Scientist: What surface does this 79-residue minibinder cover on its target, a Bacteroidales virulence protein?

Target: MKRETIIMDEYGKVTVPSDTANLWMSEAELLELFGVIAPTLRTTVKAVYKSGVLQSCEVERCIKQPNGYGVDVYALPMVVALAFRIGTPNAERVRNALLERLCLRKEKQLLWTFIRGSAYEC

Starting binder: SSPKLKLEIYRRFMMIAGYLGLSEEEGKEIVREFLAAKTPKERQKVLKKLKRILEKAGLPVSPELMMVLEEGLKAIANN

Folding the sequences together gives this model.
């Protein structure tokens, strides 16, 4: 099954795919994306499920890779839930990239850049 | 579950809300109303209000954008 993922390059630029309905990310991909170790990610996922915010049947799937092995993957709602709860600089970049992809107005994105610059200077 | 995490999630939501054109007062009101809502129907009313505020600001509001905002509000409510 071909799926979309969120990718952070070596310069910290986050790319969100245009087809977010087909976005599914493995634990390994989420560790790299958010810049966290496995215990942190697993604890956060467990907290999301324990709270009832999302249910595993809604956002978690096992998919078969070309090598015949299954991998567990998480849908966009879980990725967003993690992005709000993880406090790394990577997670901040993910939140910003999600907004930029999901906001259709370039004027709002340009204004956002100016507002952030002003806040840091003041 | 910690007060520190709840405050951090709140700040992250408010940064997103400001990016989208909500005033600080509008963002605070939405959070307060969402936290006070006791049923899924009451929560949906708050989300509809948020969507209307965004539409008045000239933003085409996709289901994905509303999902991001809802997940932020849920994260505040459950921490």
């Amino acid at each position: 099954m071909k799926r979309e993922t969120i990718i952070m390059d070596e310069y910290g630029k986050v790319t969100v795919p245009s087809d977010t309905a087909n976005l599914w990310m493995s634990e390994a991909e989420l560790l790299e994306l958010f810049g966290v170790i496995a215990p942190t990610l697993r604890t956060t996922v467990k907290a999301v499920y324990k709270s009832g915010v999302l249910q595993s049947c809604e956002v978690e799937r096992c998919i078969k890779q070309p090598n015949g092995y299954g991998v567990d993957v998480y849908a966009l709602p879980m990725v967003v839930a993690l992005a709000f709860r993880i406090g790394t600089p990577n997670a901040e970049r993910v939140r910003n990239a999600l907004l930029e992809r999901l906001c259709l107005r370039k004027e709002k994105q340009l204004l956002w850049t100016f507002i952030r610059g002003s806040a840091y200077e003041c | 579950s910690s007060p520190k995490l709840k405050l951090e999630i709140y700040r992250r939501f408010m940064m997103i809300a400001g990016y989208l054109g909500l005033s600080e007062e509008e963002g605070k009101e939405i959070v307060r109303e969402f936290l006070a809502a006791k049923t899924p129907k009451e929560r949906q009313k708050v989300l509809k209000k948020l969507k209307r505020i965004l539409e008045k600001a000239g933003l085409p509001v996709s289901p994905e954008l509303m999902m991001v905002l809802e997940e932020g509000l849920k994260a505040i409510a459950n921490n």

Colleague: A mostly helical, hydrophobic patch including target Val80, Phe84, Leu99 and Leu102, with arginines alongside. Every structure and outcome here is computed rather than measured.

Scientist: The starting binder is our first parent, the design to beat. Its Tyr19 rests against target Leu99 and Gln109. Would you estimate that Tyr19Phe strengthens, weakens or preserves binding?

Colleague: Weakens it greatly, by this estimate. No reliable pose emerges, so the hydroxyl seems to matter, though the contacts don't show why.

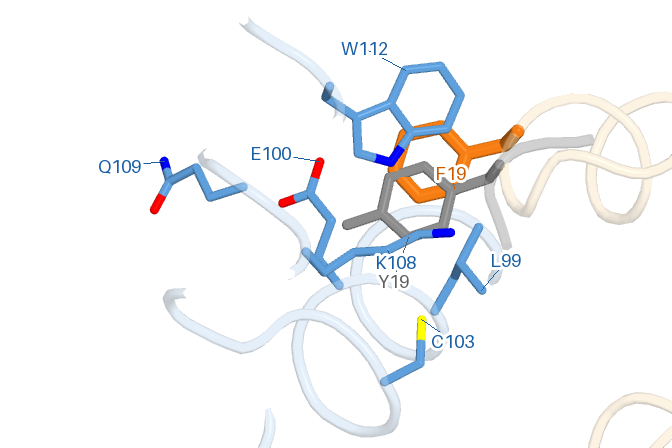
Tyr19Phe, with the old side chain gray, the new one orange, and target residues including Leu99 and Gln109 blue. These views use one predicted model apiece and draw its polar contacts as dashes; only those that persist from model to model count as bonds in the text.

Scientist: Binder Phe13 only grazes target Phe84. Does Phe13Tyr hurt?

Colleague: Yes, it hurts predicted binding. Tyrosine grazes the same residue, leaving the loss unexplained.

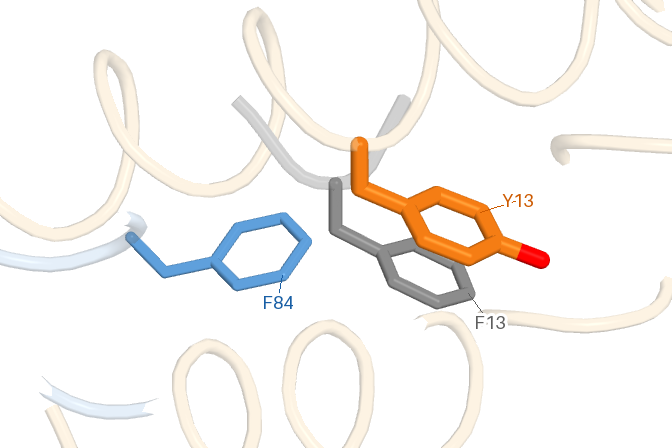
Phe13Tyr beside target Phe84.

Scientist: Glu71, in the binder's fourth helix, touches target Val80. What's the outcome of Glu71Met?

Colleague: A large predicted improvement, making this the parent. Methionine contacts target Val53, Leu54, Val80 and Ala81, a nonpolar cluster that probably disfavors a charge. Elsewhere, binder Leu5 meets target Arg85, while binder Asn78 and Asn79 hydrogen-bond to the target's Ser51 backbone and Arg85, respectively.

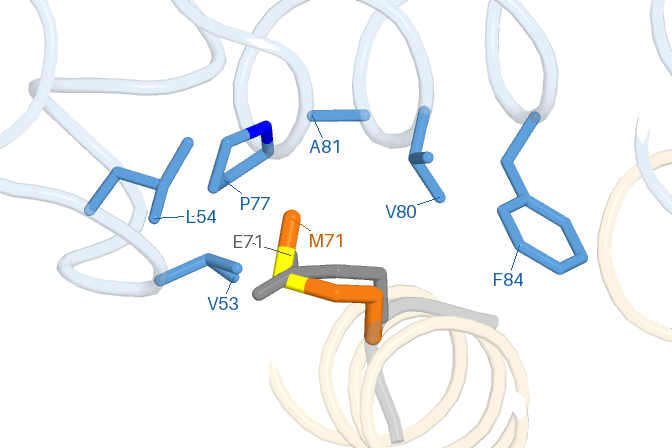
Glu71Met among target Val53, Leu54, Val80 and Ala81.

Scientist: Arg12, in the binder's first helix, hydrogen-bonds to target Phe84's backbone and lies against both that residue and the like-charged Arg95. Would Arg12Ser leave binding unaffected?

Colleague: No, predicted binding drops sharply, with no dependable pose. Serine is probably too short to supply that bond or packing.

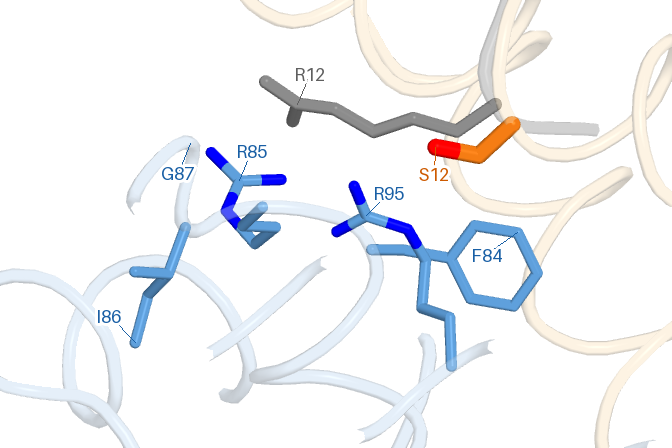
Arg12Ser laid onto the parent's pose, with target Phe84 and Arg95.

Scientist: Binder Ile9 also leans on target Phe84. Would I regret ordering Ile9Tyr?

Colleague: Probably; computed binding gets far worse. The binder's placement becomes uncertain, perhaps because the ring crowds that spot.

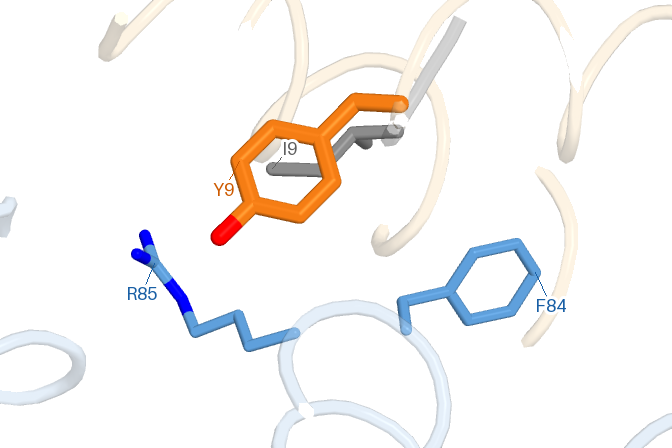
Ile9Tyr with target Phe84 and Arg85.

Scientist: The binder's terminal Asn79 hydrogen-bonds to target Arg85. What's your best estimate for Asn79Glu?

Colleague: Much weaker predicted binding. Glutamate's backbone bonds to target Ser51 instead, and binder Leu5 also loses target Arg85. Those lost contacts may be the cost; an opposite charge doesn't guarantee a salt bridge.

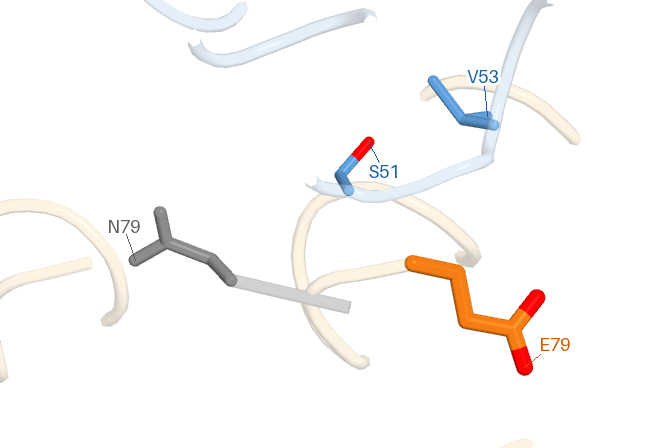
Asn79Glu with target Ser51 and Val53, the parent laid onto the new pose.

Scientist: Binder Val68 sits against target Val80 and Phe84. Does Val68Asp hurt?

Colleague: Yes, predicted binding suffers badly, and no convincing pose remains. Burying a carboxylate against nonpolar side chains is likely costly.

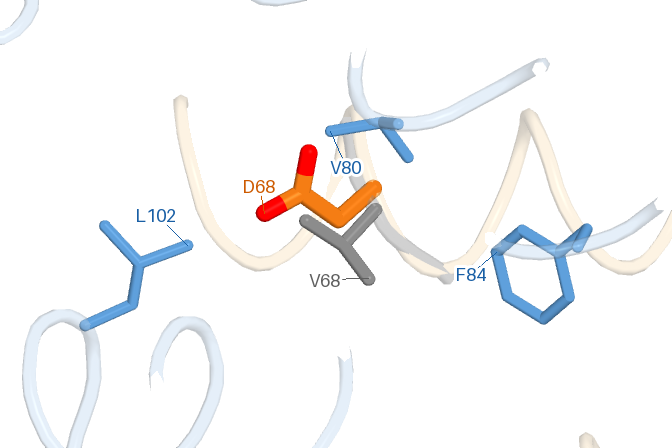
Val68Asp laid onto the parent's pose, with target Val80, Phe84 and Leu102.

Scientist: Pro60, in a binder loop, has no consistent target contact in this parent. What comes of Pro60Asn?

Colleague: A large reduction in modelled binding. Asparagine just brushes target Lys106, and binder Leu5 loses target Arg85. Perhaps the loop gives up proline's rigidity for little in return.

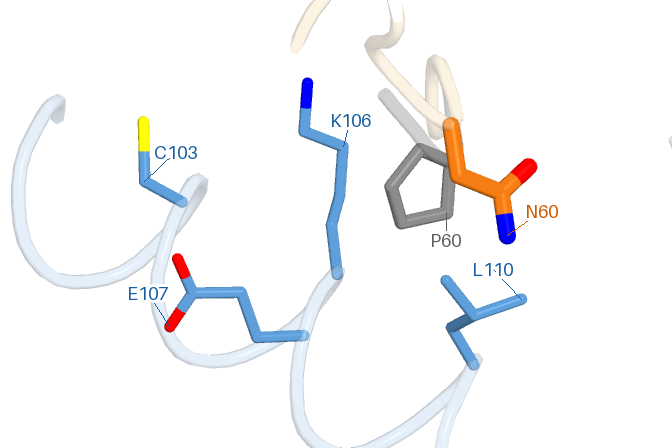
Pro60Asn near target Cys103 and Lys106.

Scientist: Binder Leu5 rests on target Arg85. Is it true that Leu5Trp would leave binding unaffected?

Colleague: No, expected binding falls steeply. There's no trustworthy pose; the indole may be too bulky here.

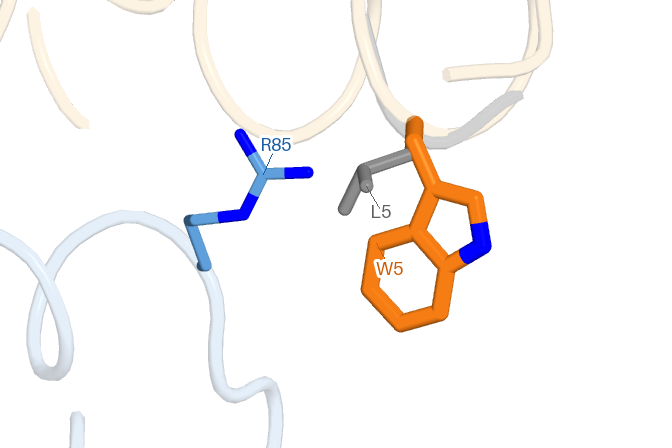
Leu5Trp laid onto the parent's pose, beside target Arg85.

Scientist: Back to binder Arg12, against target Phe84 and Arg95. Is Arg12Trp something I'd regret?

Colleague: Probably; predicted binding gets much worse. Tryptophan still touches target Phe84, but the hydrogen bond goes and the pose shifts. Binder Ile16, Tyr19 and Met67 lose hydrophobic contacts, apparently outweighing gains such as a salt bridge from binder Glu8 to target Arg95.

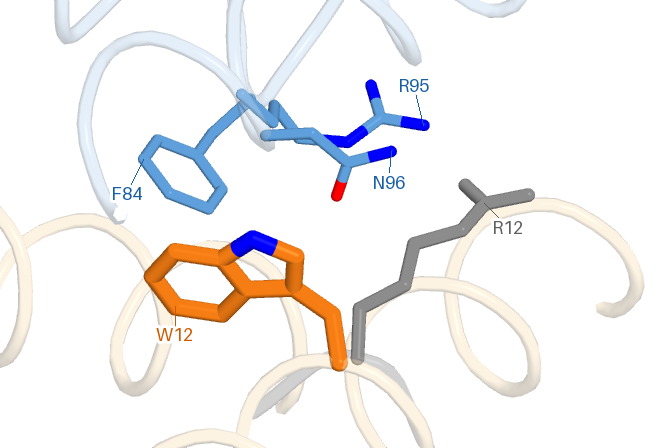
Arg12Trp with target Phe84 and Arg95, the parent laid onto the new pose.

Scientist: Binder Pro60 still lacks a steady partner. Does Pro60Ile strengthen, weaken or preserve binding?

Colleague: Strengthens, by this estimate, and it becomes the parent. Isoleucine nestles against target Leu104 and Lys106, bonding backbone to backbone with Leu104. The backbones of binder Gly58 and Tyr19 bond to target Lys106 and Arg105, respectively, and binder Leu65 reaches target Leu102. Unlike proline, isoleucine has a backbone NH, but so does asparagine, so the nonpolar side chain probably matters too.

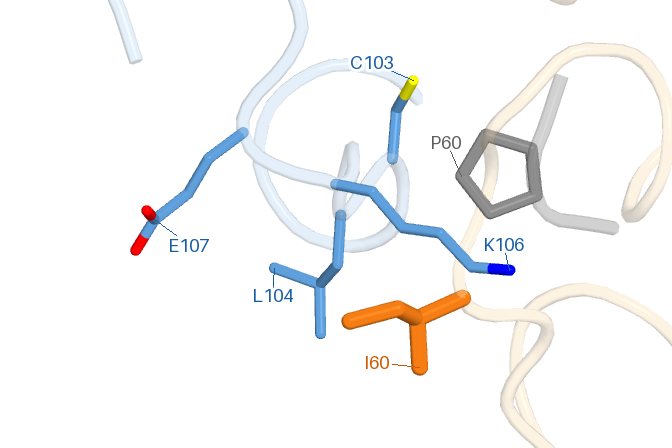
Pro60Ile with target Leu104 and Lys106.

Scientist: Next door, binder Leu59 touches target Cys103. Does Leu59Met hurt?

Colleague: Yes, severely, in the prediction. Methionine touches target Cys103 and Arg105, but the pose shifts. Leucine's branched shape may seat the loop better.

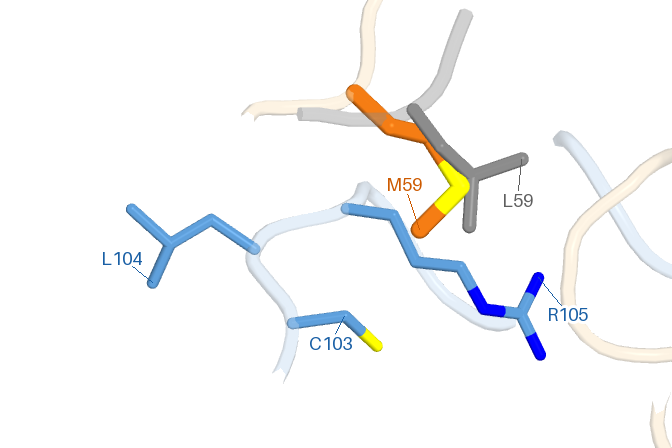
Leu59Met with target Cys103, Leu104 and Arg105.

Scientist: Binder Glu64 lies against target Leu102. What's the outcome of Glu64Pro?

Colleague: A large predicted reduction. Proline makes no lasting target contact, and the binder sits differently, possibly because proline disturbs its fourth helix.

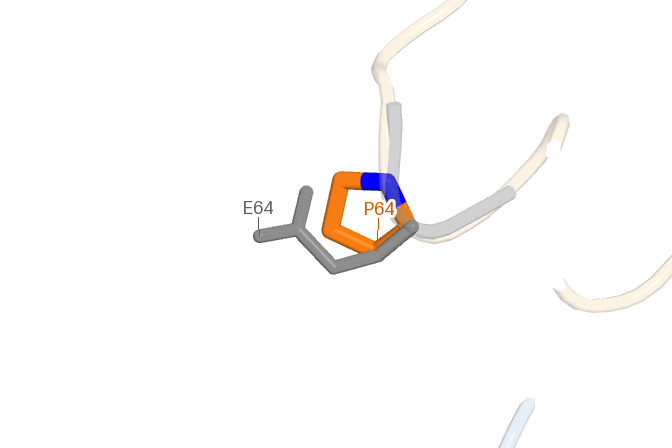
Glu64Pro, with the parent laid onto the new pose and no target residue close enough to draw.

Scientist: Binder Ile16 contacts target Phe84 and Leu99. Would Ile16Tyr leave binding unaffected?

Colleague: Yes, essentially unaffected as modelled, so the parent stays. Tyrosine keeps both partners, adds target Arg95 and hydrogen-bonds to its backbone. Binder Met15 and Val68 gain contacts while Glu64 loses one, so the changes may cancel.

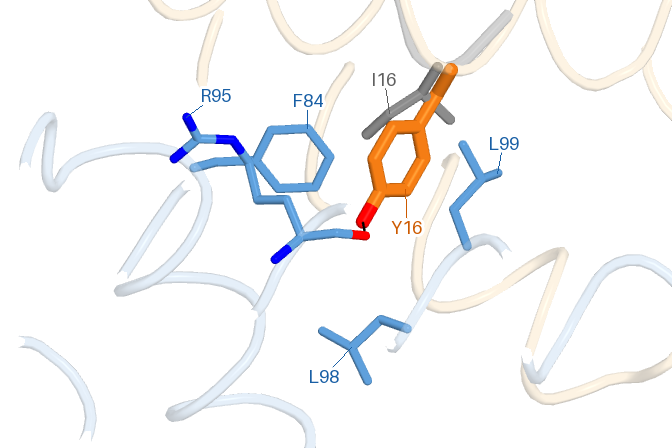
Ile16Tyr among target Phe84, Arg95 and Leu99.

Scientist: Binder Met71 touches target Val53, Leu54, Val80 and Ala81. Would I regret ordering Met71Val?

Colleague: No, it improves predicted binding and becomes the parent. Valine touches only target Val80 and Ala81, so contacts alone don't explain the gain. A compact side chain may lose less freedom on binding.

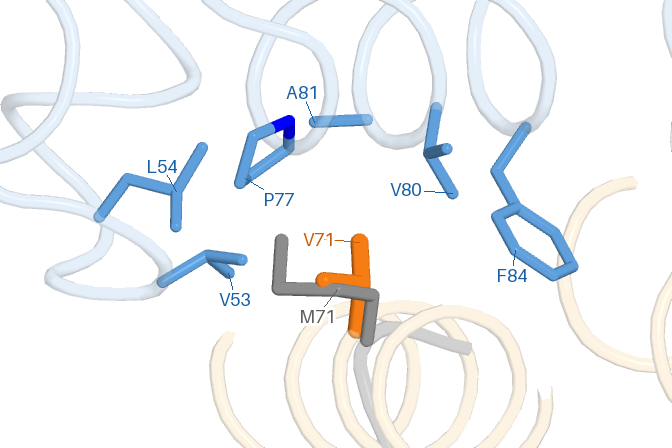
Met71Val among target Val53, Leu54, Val80 and Ala81.

Scientist: With binder Val71 on target Val80 and Ala81, what's your estimate for a trial of Val71Ile?

Colleague: Binding is preserved, by this estimate, and valine stays. Isoleucine additionally reaches target Pro77 and Phe84, suggesting that extra reach buys little here.

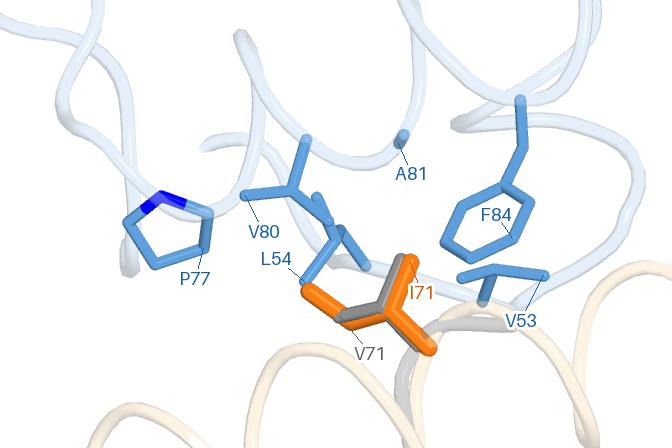
Val71Ile among target Pro77, Val80, Ala81 and Phe84.

Scientist: Which design is best overall?

Colleague: The one carrying the replacements Pro60Ile and Glu71Val, predicted to bind far better than the start, with a confidently modelled interface.

Final binder: SSPKLKLEIYRRFMMIAGYLGLSEEEGKEIVREFLAAKTPKERQKVLKKLKRILEKAGLIVSPELMMVLEVGLKAIANN

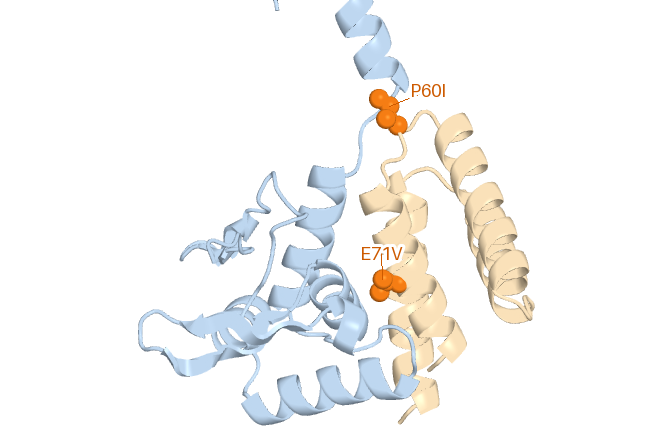
The final complex, with the target pale blue, the binder pale orange and side chains that differ from the start as orange spheres.

Scientist: So what does this target want from a binder?

Colleague: The predictions favor nonpolar side chains over target Val80, Ala81 and Phe84: valine or isoleucine at binder position 71, alongside Val68. In the binder's first helix, they favor Leu5, Ile9, Phe13, Tyr19 and Arg12 with its hydrogen bond to the target backbone, while position 16 accepts isoleucine or tyrosine. They also favor binder Leu59 and Ile60 along target residues 103 to 106, and binder Asn79 beside target Arg85.

On the binder, they disfavor acids at 68, 71 and 79, large aromatics at 5, 9 and 12, serine at 12, methionine at 59, asparagine at 60 and proline at 64. Even adding a hydroxyl at 13, or removing one at 19, costs predicted binding.